# Substitutions in a nanobody against an acylamino-acid-releasing enzyme-like domain

The target was the acylamino-acid-releasing enzyme-like N-terminal domain-containing protein of Saccharolobus solfataricus.

Target sequence: MEYSELIKLLEETVRIPFYAILGKLKNNLIYLATSEGEISIYALIGGKNVKLTKSPIAISTRPKSSLDFIPFARDVEKGKEIHAIHIANLKGEEFQIESPRVRISSLTYDDKRIVFTGSSQNETSLYVIENGKLSKLTTIPPFSFVFHQIISLERYCVSSFKRELI

Starting nanobody, numbered sequentially rather than by an antibody scheme: QVQLQESGGGLVQAGGSLRLSCAASGSSISGMSAGWYRQAPGKQRELVAAIGSAGFIIYANSVKGRFTISRDNAANTVYLQMNSLKPEDTAVYYCNVTDIDPAGGVYDYWGQGTQVTVSS

Folding the sequences together gives this model.
Amino acid sequence: MEYSELIKLLEETVRIPFYAILGKLKNNLIYLATSEGEISIYALIGGKNVKLTKSPIAISTRPKSSLDFIPFARDVEKGKEIHAIHIANLKGEEFQIESPRVRISSLTYDDKRIVFTGSSQNETSLYVIENGKLSKLTTIPPFSFVFHQIISLERYCVSSFKRELI
Amino acid sequence: QVQLQESGGGLVQAGGSLRLSCAASGSSISGMSAGWYRQAPGKQRELVAAIGSAGFIIYANSVKGRFTISRDNAANTVYLQMNSLKPEDTAVYYCNVTDIDPAGGVYDYWGQGTQVTVSS
């Protein structure tokens, strides 16, 4: 086997991408994938794979199919699990919109706001970003929140959020 | 297909206010995301504010609390209210709308830009 053929084979073998389907934004498939061992959010737009975020991201959420953006969290100090909230759009742009300096464990959103759970020291709280402003809504027990983005957060937070918060 | 015309730029002293307008023609923008971007000499174009078709709003950190984006879908117009202006806000401001067609295509439309100059 020629040296060049062996190198090509190793490159093809070692670079197996990870894929996890998150959902859709405006009929564009949204998925997680790895690039050089780091996870980012991607979209399939016009038959092309488009990277929506820089690598890596820390926390993702399910996109809302009626919307054209997705929020996510990124570590602001690598390895310290202190996060900032970002959004990505279908133009492949990302923006940091808040730096609450907490460990974010879950987030969701709708057409008006982003809601997330964040911990610092021994305090865990529910936060909202609405009209570009971050607010702490309430303190919750450190390990008692149970909503997962797929199931509990959408059913509970979206419904309770619309009734209780606004 | 969509044409955008910015207005409301000009010269203003620091601490002053301006209101930018972006009038769209050709098609309704009510189902589109809209935003304001700016570009200062020698710098890359940056997002200032965006408003989704359903009303979600974001601001760049440098303008939070000073700028307000809004839209009037009946008037087919997007606005940027700019208060407490600083010399650092000096730039050409561009209106943008983005259409996502049902097949997943992404279409950007841009205005020609309007100059905002903030003197100290």

All structures and binding effects described here were predicted by computation, and none was measured in a laboratory.

1. The first mutant carried F56->Q in the binder's CDR2. F56 had packed against target F69, I114 and the loop residues D111, K112 and R113, and its backbone had hydrogen-bonded to that of D111. The mutant scored far below the starting design. No reliable bound arrangement emerged, so its contacts could not be read. Glutamine probably could not replace a broad aromatic ring against the nonpolar F69 and I114.

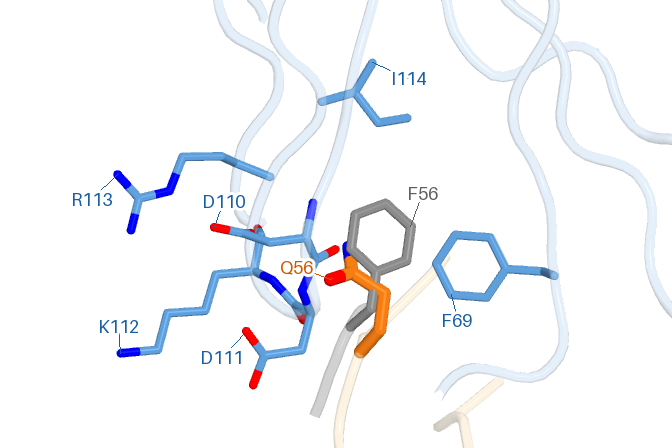
Binder F56->Q near target F69, D111, K112, R113 and I114, with the old side chain in gray, the new one in orange and target residues in blue. These views use one predicted model apiece and draw its polar contacts as dashes; the description keeps to bonds found in a majority of the models.

2. The substitution A54->Y, also in CDR2, changed a small binder residue that had rested against target D111. It was predicted to weaken binding greatly, and the nanobody could no longer be placed with confidence. A large, rigid ring may have been hard to accommodate beside this target loop.

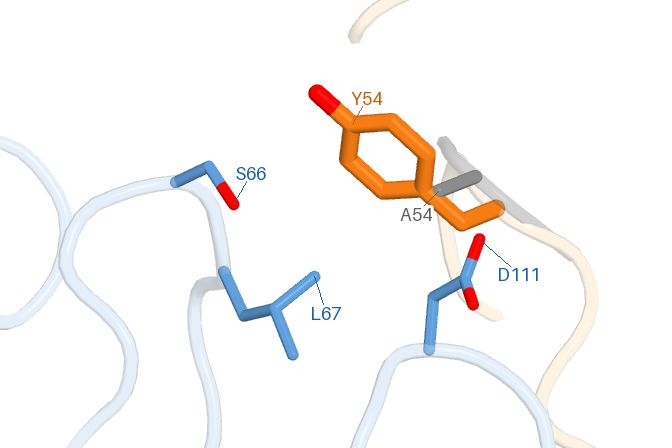
Binder A54->Y with target S66, L67 and D111.

3. F56->Y added a hydroxyl to the binder ring that lay against target F69 and D111 through I114. This was computed to be highly unfavorable, and the modelled complex was too uncertain to interpret. Burying a hydroxyl can be costly, but no contacts were available to show whether that had happened here.

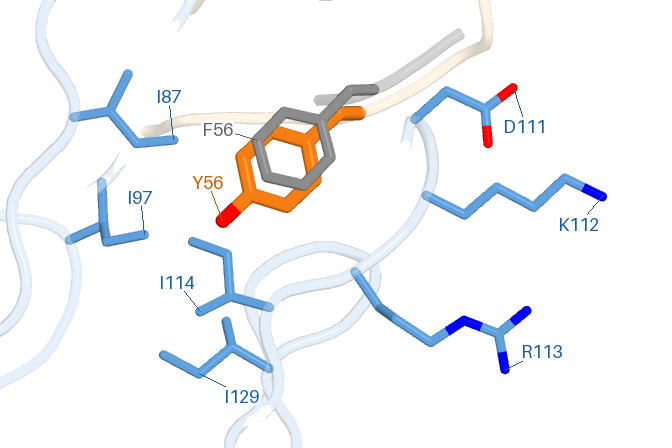
Binder F56->Y among target I87, I97, D111, K112, R113, I114 and I129.

4. In CDR3, V106->E replaced a binder valine that had packed against target I45 and L90. The mutant was predicted to bind more weakly than the starting design. E106 only grazed target K91. Binder I100 lost its packing with target K26, and binder D108 its packing with target K91. Binder P102 exchanged its hydrogen bond to target N27 for packing, while the backbone of binder G31 gained a bond to target K26. A carboxylate was probably a poor partner for the hydrophobic patch that valine had covered.

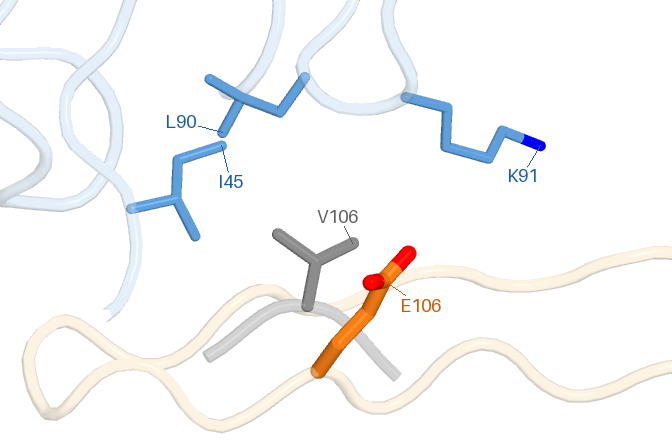
Binder V106->E with target I45, L90 and K91.

5. I58->R changed a CDR2 residue of the binder that had sat on the target strand residues I87 and I97. The substitution was predicted to be very harmful, and it left no dependable binding geometry. The likely difficulty was placing a long, charged side chain on a surface made of isoleucines.

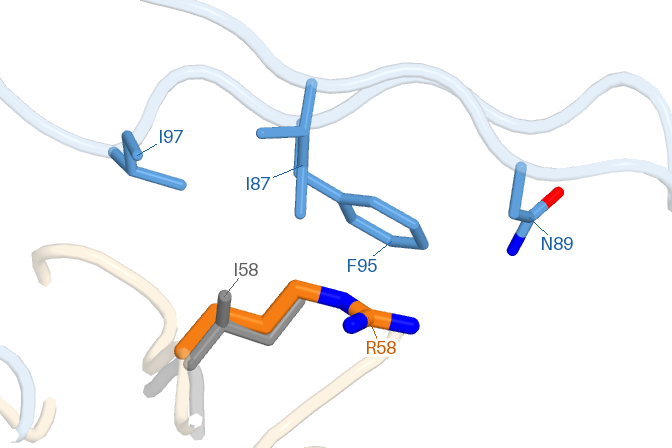
Binder I58->R with target I87, N89, F95 and I97.

6. G105->D put an acidic side chain at a binder CDR3 position that had made no consistent contact with the target. The mutant scored above the starting design and became the best design so far. D105 only brushed target G46, so the contacts did not explain the gain.

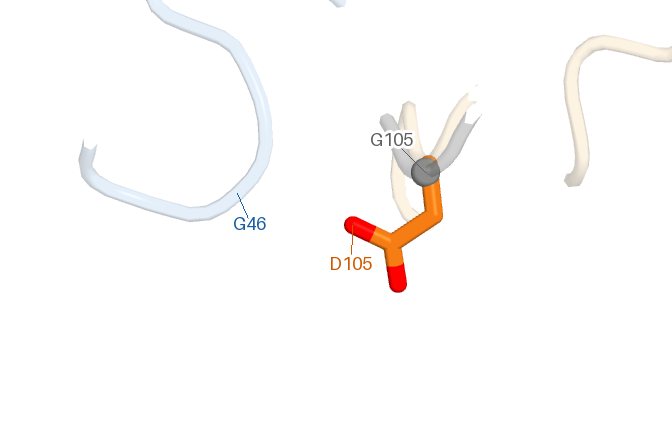
Binder G105->D beside target G46.

7. With D105 carried forward, G104->S altered the neighboring binder glycine, whose backbone had hydrogen-bonded to target N28. This mutant was predicted to bind much more weakly than the best design so far. The bond disappeared, and S104 made only glancing contact with target I45 and G46. Binder P102 gained packing with target N27, but binder V106 and D108 stopped packing against target L90 and K91, respectively. Glycine permits backbone angles that other residues resist, and the loop may have depended on them.

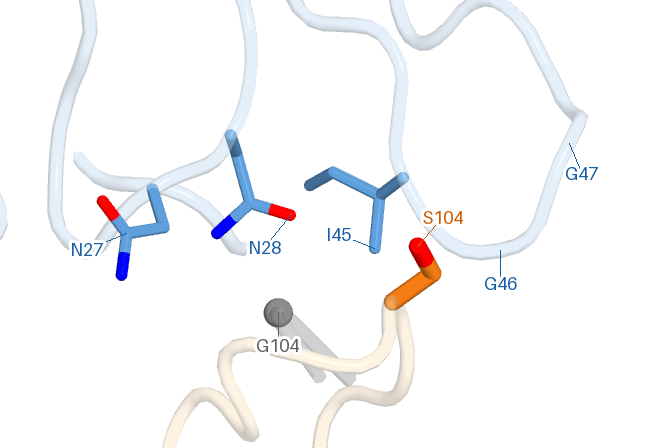
Binder G104->S with target N27, N28, I45, G46 and G47.

8. I57->G removed a binder CDR2 side chain that had only skimmed target N131 and G132. The change was computed to be strongly unfavorable, with no convincing placement of the nanobody. Such light contacts hardly accounted for so large a loss. Isoleucine favors an extended backbone, so it may have helped to hold the adjacent binder residues F56 and I58 in position.

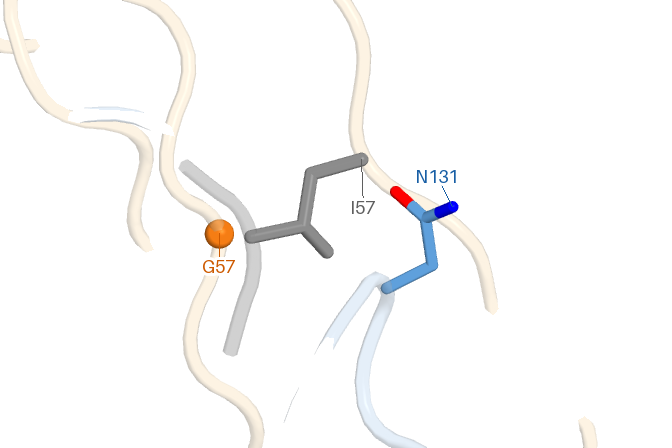
Binder I57->G near target N131.

9. G104->L placed a bulky hydrophobic residue where the binder's glycine backbone had bonded to target N28. It scored far below the best design so far. L104 lost that bond and scarcely reached target G46. Packing was also lost between binder I100, V106 and D108 and target K26, L90 and K91, respectively. Since serine and leucine had disturbed CDR3 in similar ways, the position seemed to need glycine itself.

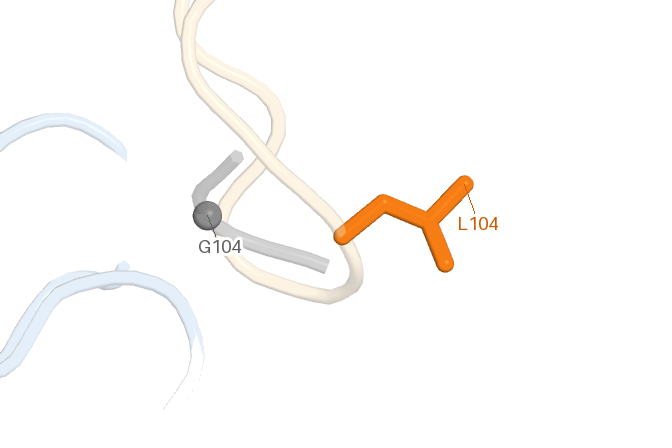
Binder G104->L, with the previous binder superimposed on the new pose and no target residues drawn.

10. A54->K lengthened a binder residue that, in the best design so far, packed on target D111 and made a backbone hydrogen bond to target K112. The substitution was predicted to strengthen binding and was kept alongside D105. K54 preserved both contacts, and binder I57 now packed against target N131. A flexible lysine may have fitted where the rigid tyrosine had not. Its positive charge could also have suited the acidic D111, although no salt bridge appeared.

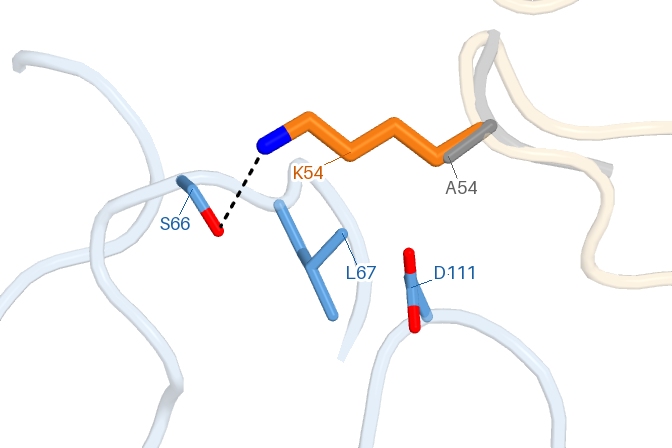
Binder A54->K with target S66, L67 and D111.

11. G52->F introduced an aromatic ring at a binder CDR2 position that had had no lasting contact with the target. This was predicted to be helpful, and the mutant, carrying F52, K54 and D105, became the best design so far. F52 packed against target D68, F69 and I87. Binder S53 hydrogen-bonded to target D68 through both backbone and side chain, taking over from binder S33, and binder T98 gained a hydrogen bond to target K91. Binder K54 gave up its contacts with target D111 and K112. The ring probably filled unused space, extending the hydrophobic contact made by binder F56 and I58.

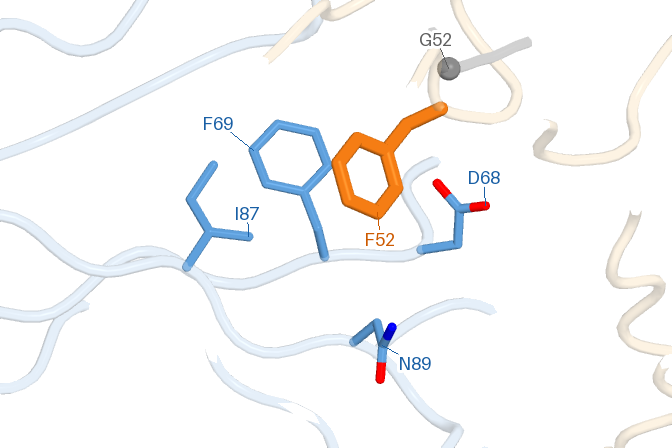
Binder G52->F with target D68, F69, I87 and N89.

12. Y59->H exchanged a binder CDR2 ring that had lightly touched target N131 and G132. The change was predicted to be harmless but brought no clear gain, and it was not kept. H59 made no persistent contact, which suggested that the tyrosine had contributed little at this edge of the interface.

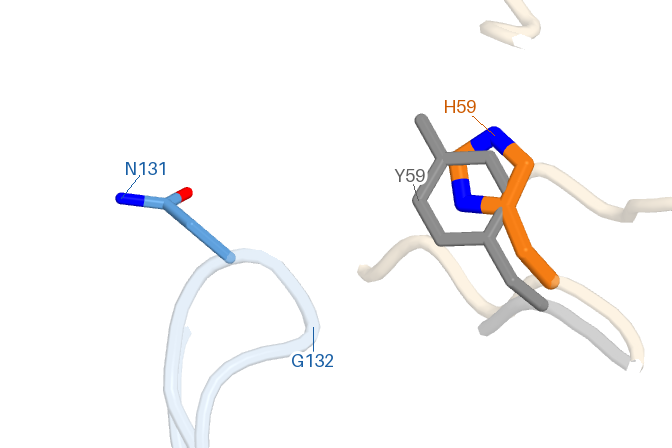
Binder Y59->H with target N131 and G132.

13. In the binder's CDR3, I100->S replaced an isoleucine that had packed against target K26 and L90. The mutant scored about level with the best design so far, which stayed in place. S100 left L90 but still packed on K26, and it hydrogen-bonded to target N28 and, through its backbone, to target N27. Target K26 gained a salt bridge from binder D99 and a backbone hydrogen bond from binder G31. The backbone of binder D101 replaced that of P102 in bonding to N27, and binder T98 lost its bond to target K91. New polar interactions apparently offset what was lost.

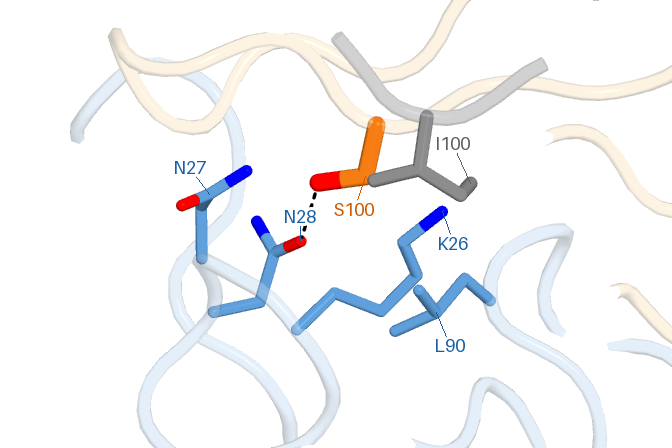
Binder I100->S with target K26, N27, N28 and L90.

14. I100->K put a positive charge at the same binder position, where isoleucine lay against target K26 and L90. It was computed to be unfavorable. K100 packed on target K26 and N28 but not on L90. The backbone bonds from binder P102 and G104 to target N27 and N28 were lost, and G104 bonded instead to the backbone of target G46. Like serine, lysine gave up L90, but it formed no hydrogen bonds of its own in return, and it may have been repelled by K26.

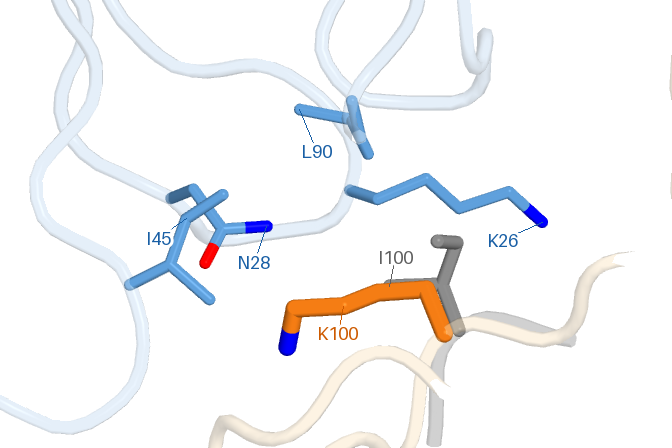
Binder I100->K with target K26, N28, I45 and L90.

15. D105->G restored the binder's original glycine in place of an aspartate that had just grazed target G46. Predicted binding was essentially unchanged, and D105 was retained. G105 had no stable contact, binder G104 lost its hydrogen bond to target N28, and binder F52 gained packing with target N89. The earlier benefit of aspartate was therefore not evident once F52 and K54 were present.

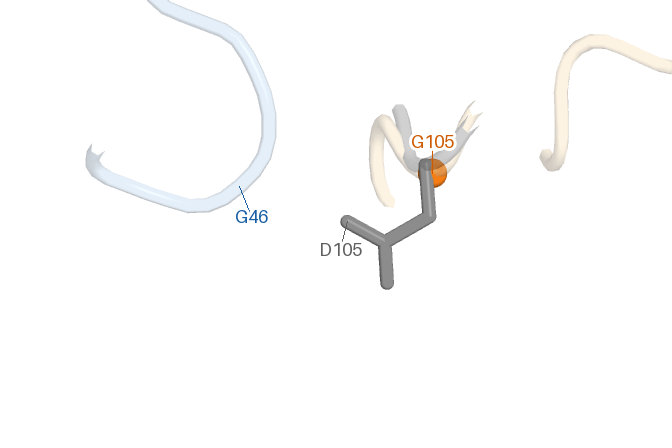
Binder D105->G beside target G46.

16. F56->Y was made again, now in the binder carrying F52, K54 and D105. F56 still packed against target F69 and D111 through I114, with its backbone bonded to that of D111. The mutant scored about the same as the best design so far, so phenylalanine stayed. Y56 kept all of those contacts, and binder S53 gained a hydrogen bond to target K26. Given the large predicted loss in mutant 3, tolerance of the hydroxyl seemed to depend on the rest of the binder. The intervening substitutions may have steadied the complex, but none was tested separately for this effect.

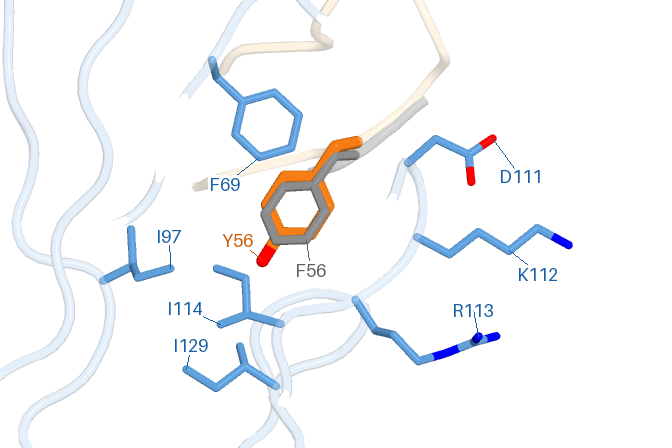
Binder F56->Y among target F69, I97, D111, K112, R113, I114 and I129.

17. Y59->T put a small polar residue in place of the binder tyrosine that skimmed target N131 and G132. This was computed to be neutral and was not carried forward. T59 had no regular contact with the target, while binder F52 gained packing with target N89. As with histidine, the result suggested that this side chain mattered little.

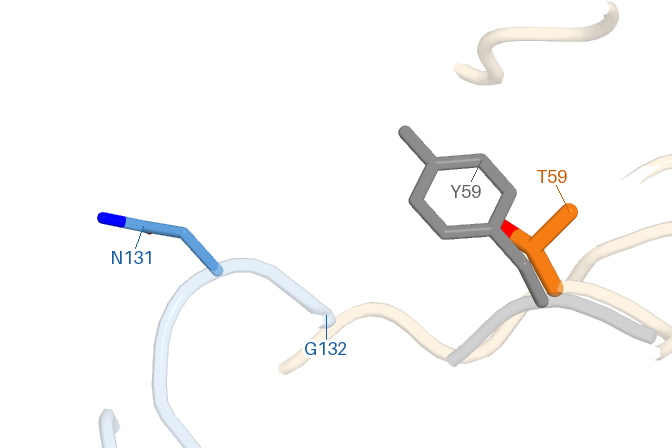
Binder Y59->T with target N131 and G132.

The best design overall was mutant 11, which combined G52->F, A54->K and G105->D. It scored far above the starting design, and its interface was predicted with confidence.

Final sequence: QVQLQESGGGLVQAGGSLRLSCAASGSSISGMSAGWYRQAPGKQRELVAAIFSKGFIIYANSVKGRFTISRDNAANTVYLQMNSLKPEDTAVYYCNVTDIDPAGDVYDYWGQGTQVTVSS

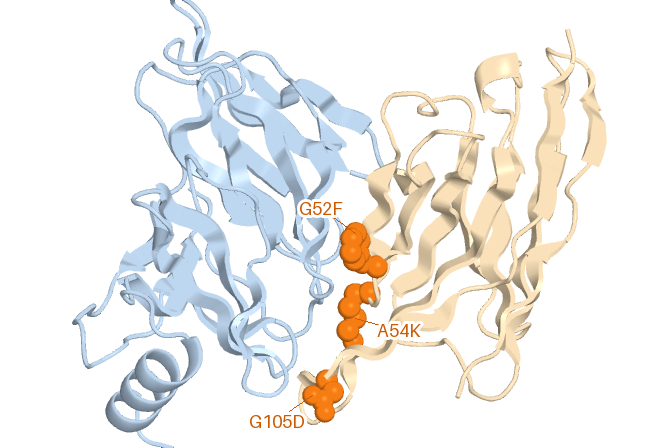
The whole final complex, with the target in pale blue, the binder in pale orange and the side chains that differ from the start as orange spheres.

The predictions favored a hydrophobic CDR2 face over target F69, I87, F95, I97 and I114. This meant phenylalanine at binder position 52, an aromatic ring at 56 and isoleucine at 58, supported by isoleucine at 57. Phenylalanine was the safer choice at 56, since tyrosine was tolerated only in the improved binder. Lysine was preferred at binder position 54, where it finally packed on target L67, while position 59 accepted histidine or threonine.

In CDR3, the predictions favored glycine at binder position 104 and a nonpolar valine at 106 against target I45 and L90. Position 100 could either pack with isoleucine or hydrogen-bond with serine, and the advantage of aspartate at 105 depended on context. Polar contacts that were never directly varied completed the modelled interface: binder Y37, N96, T98 and D108 engaged target K91, binder S53 bonded to target D68, and binder K64 paired with target E98. The predictions argued against charges at binder positions 58 and 106, lysine at 100, glutamine at 56, tyrosine at 54, glycine at 57 and added side chains at 104.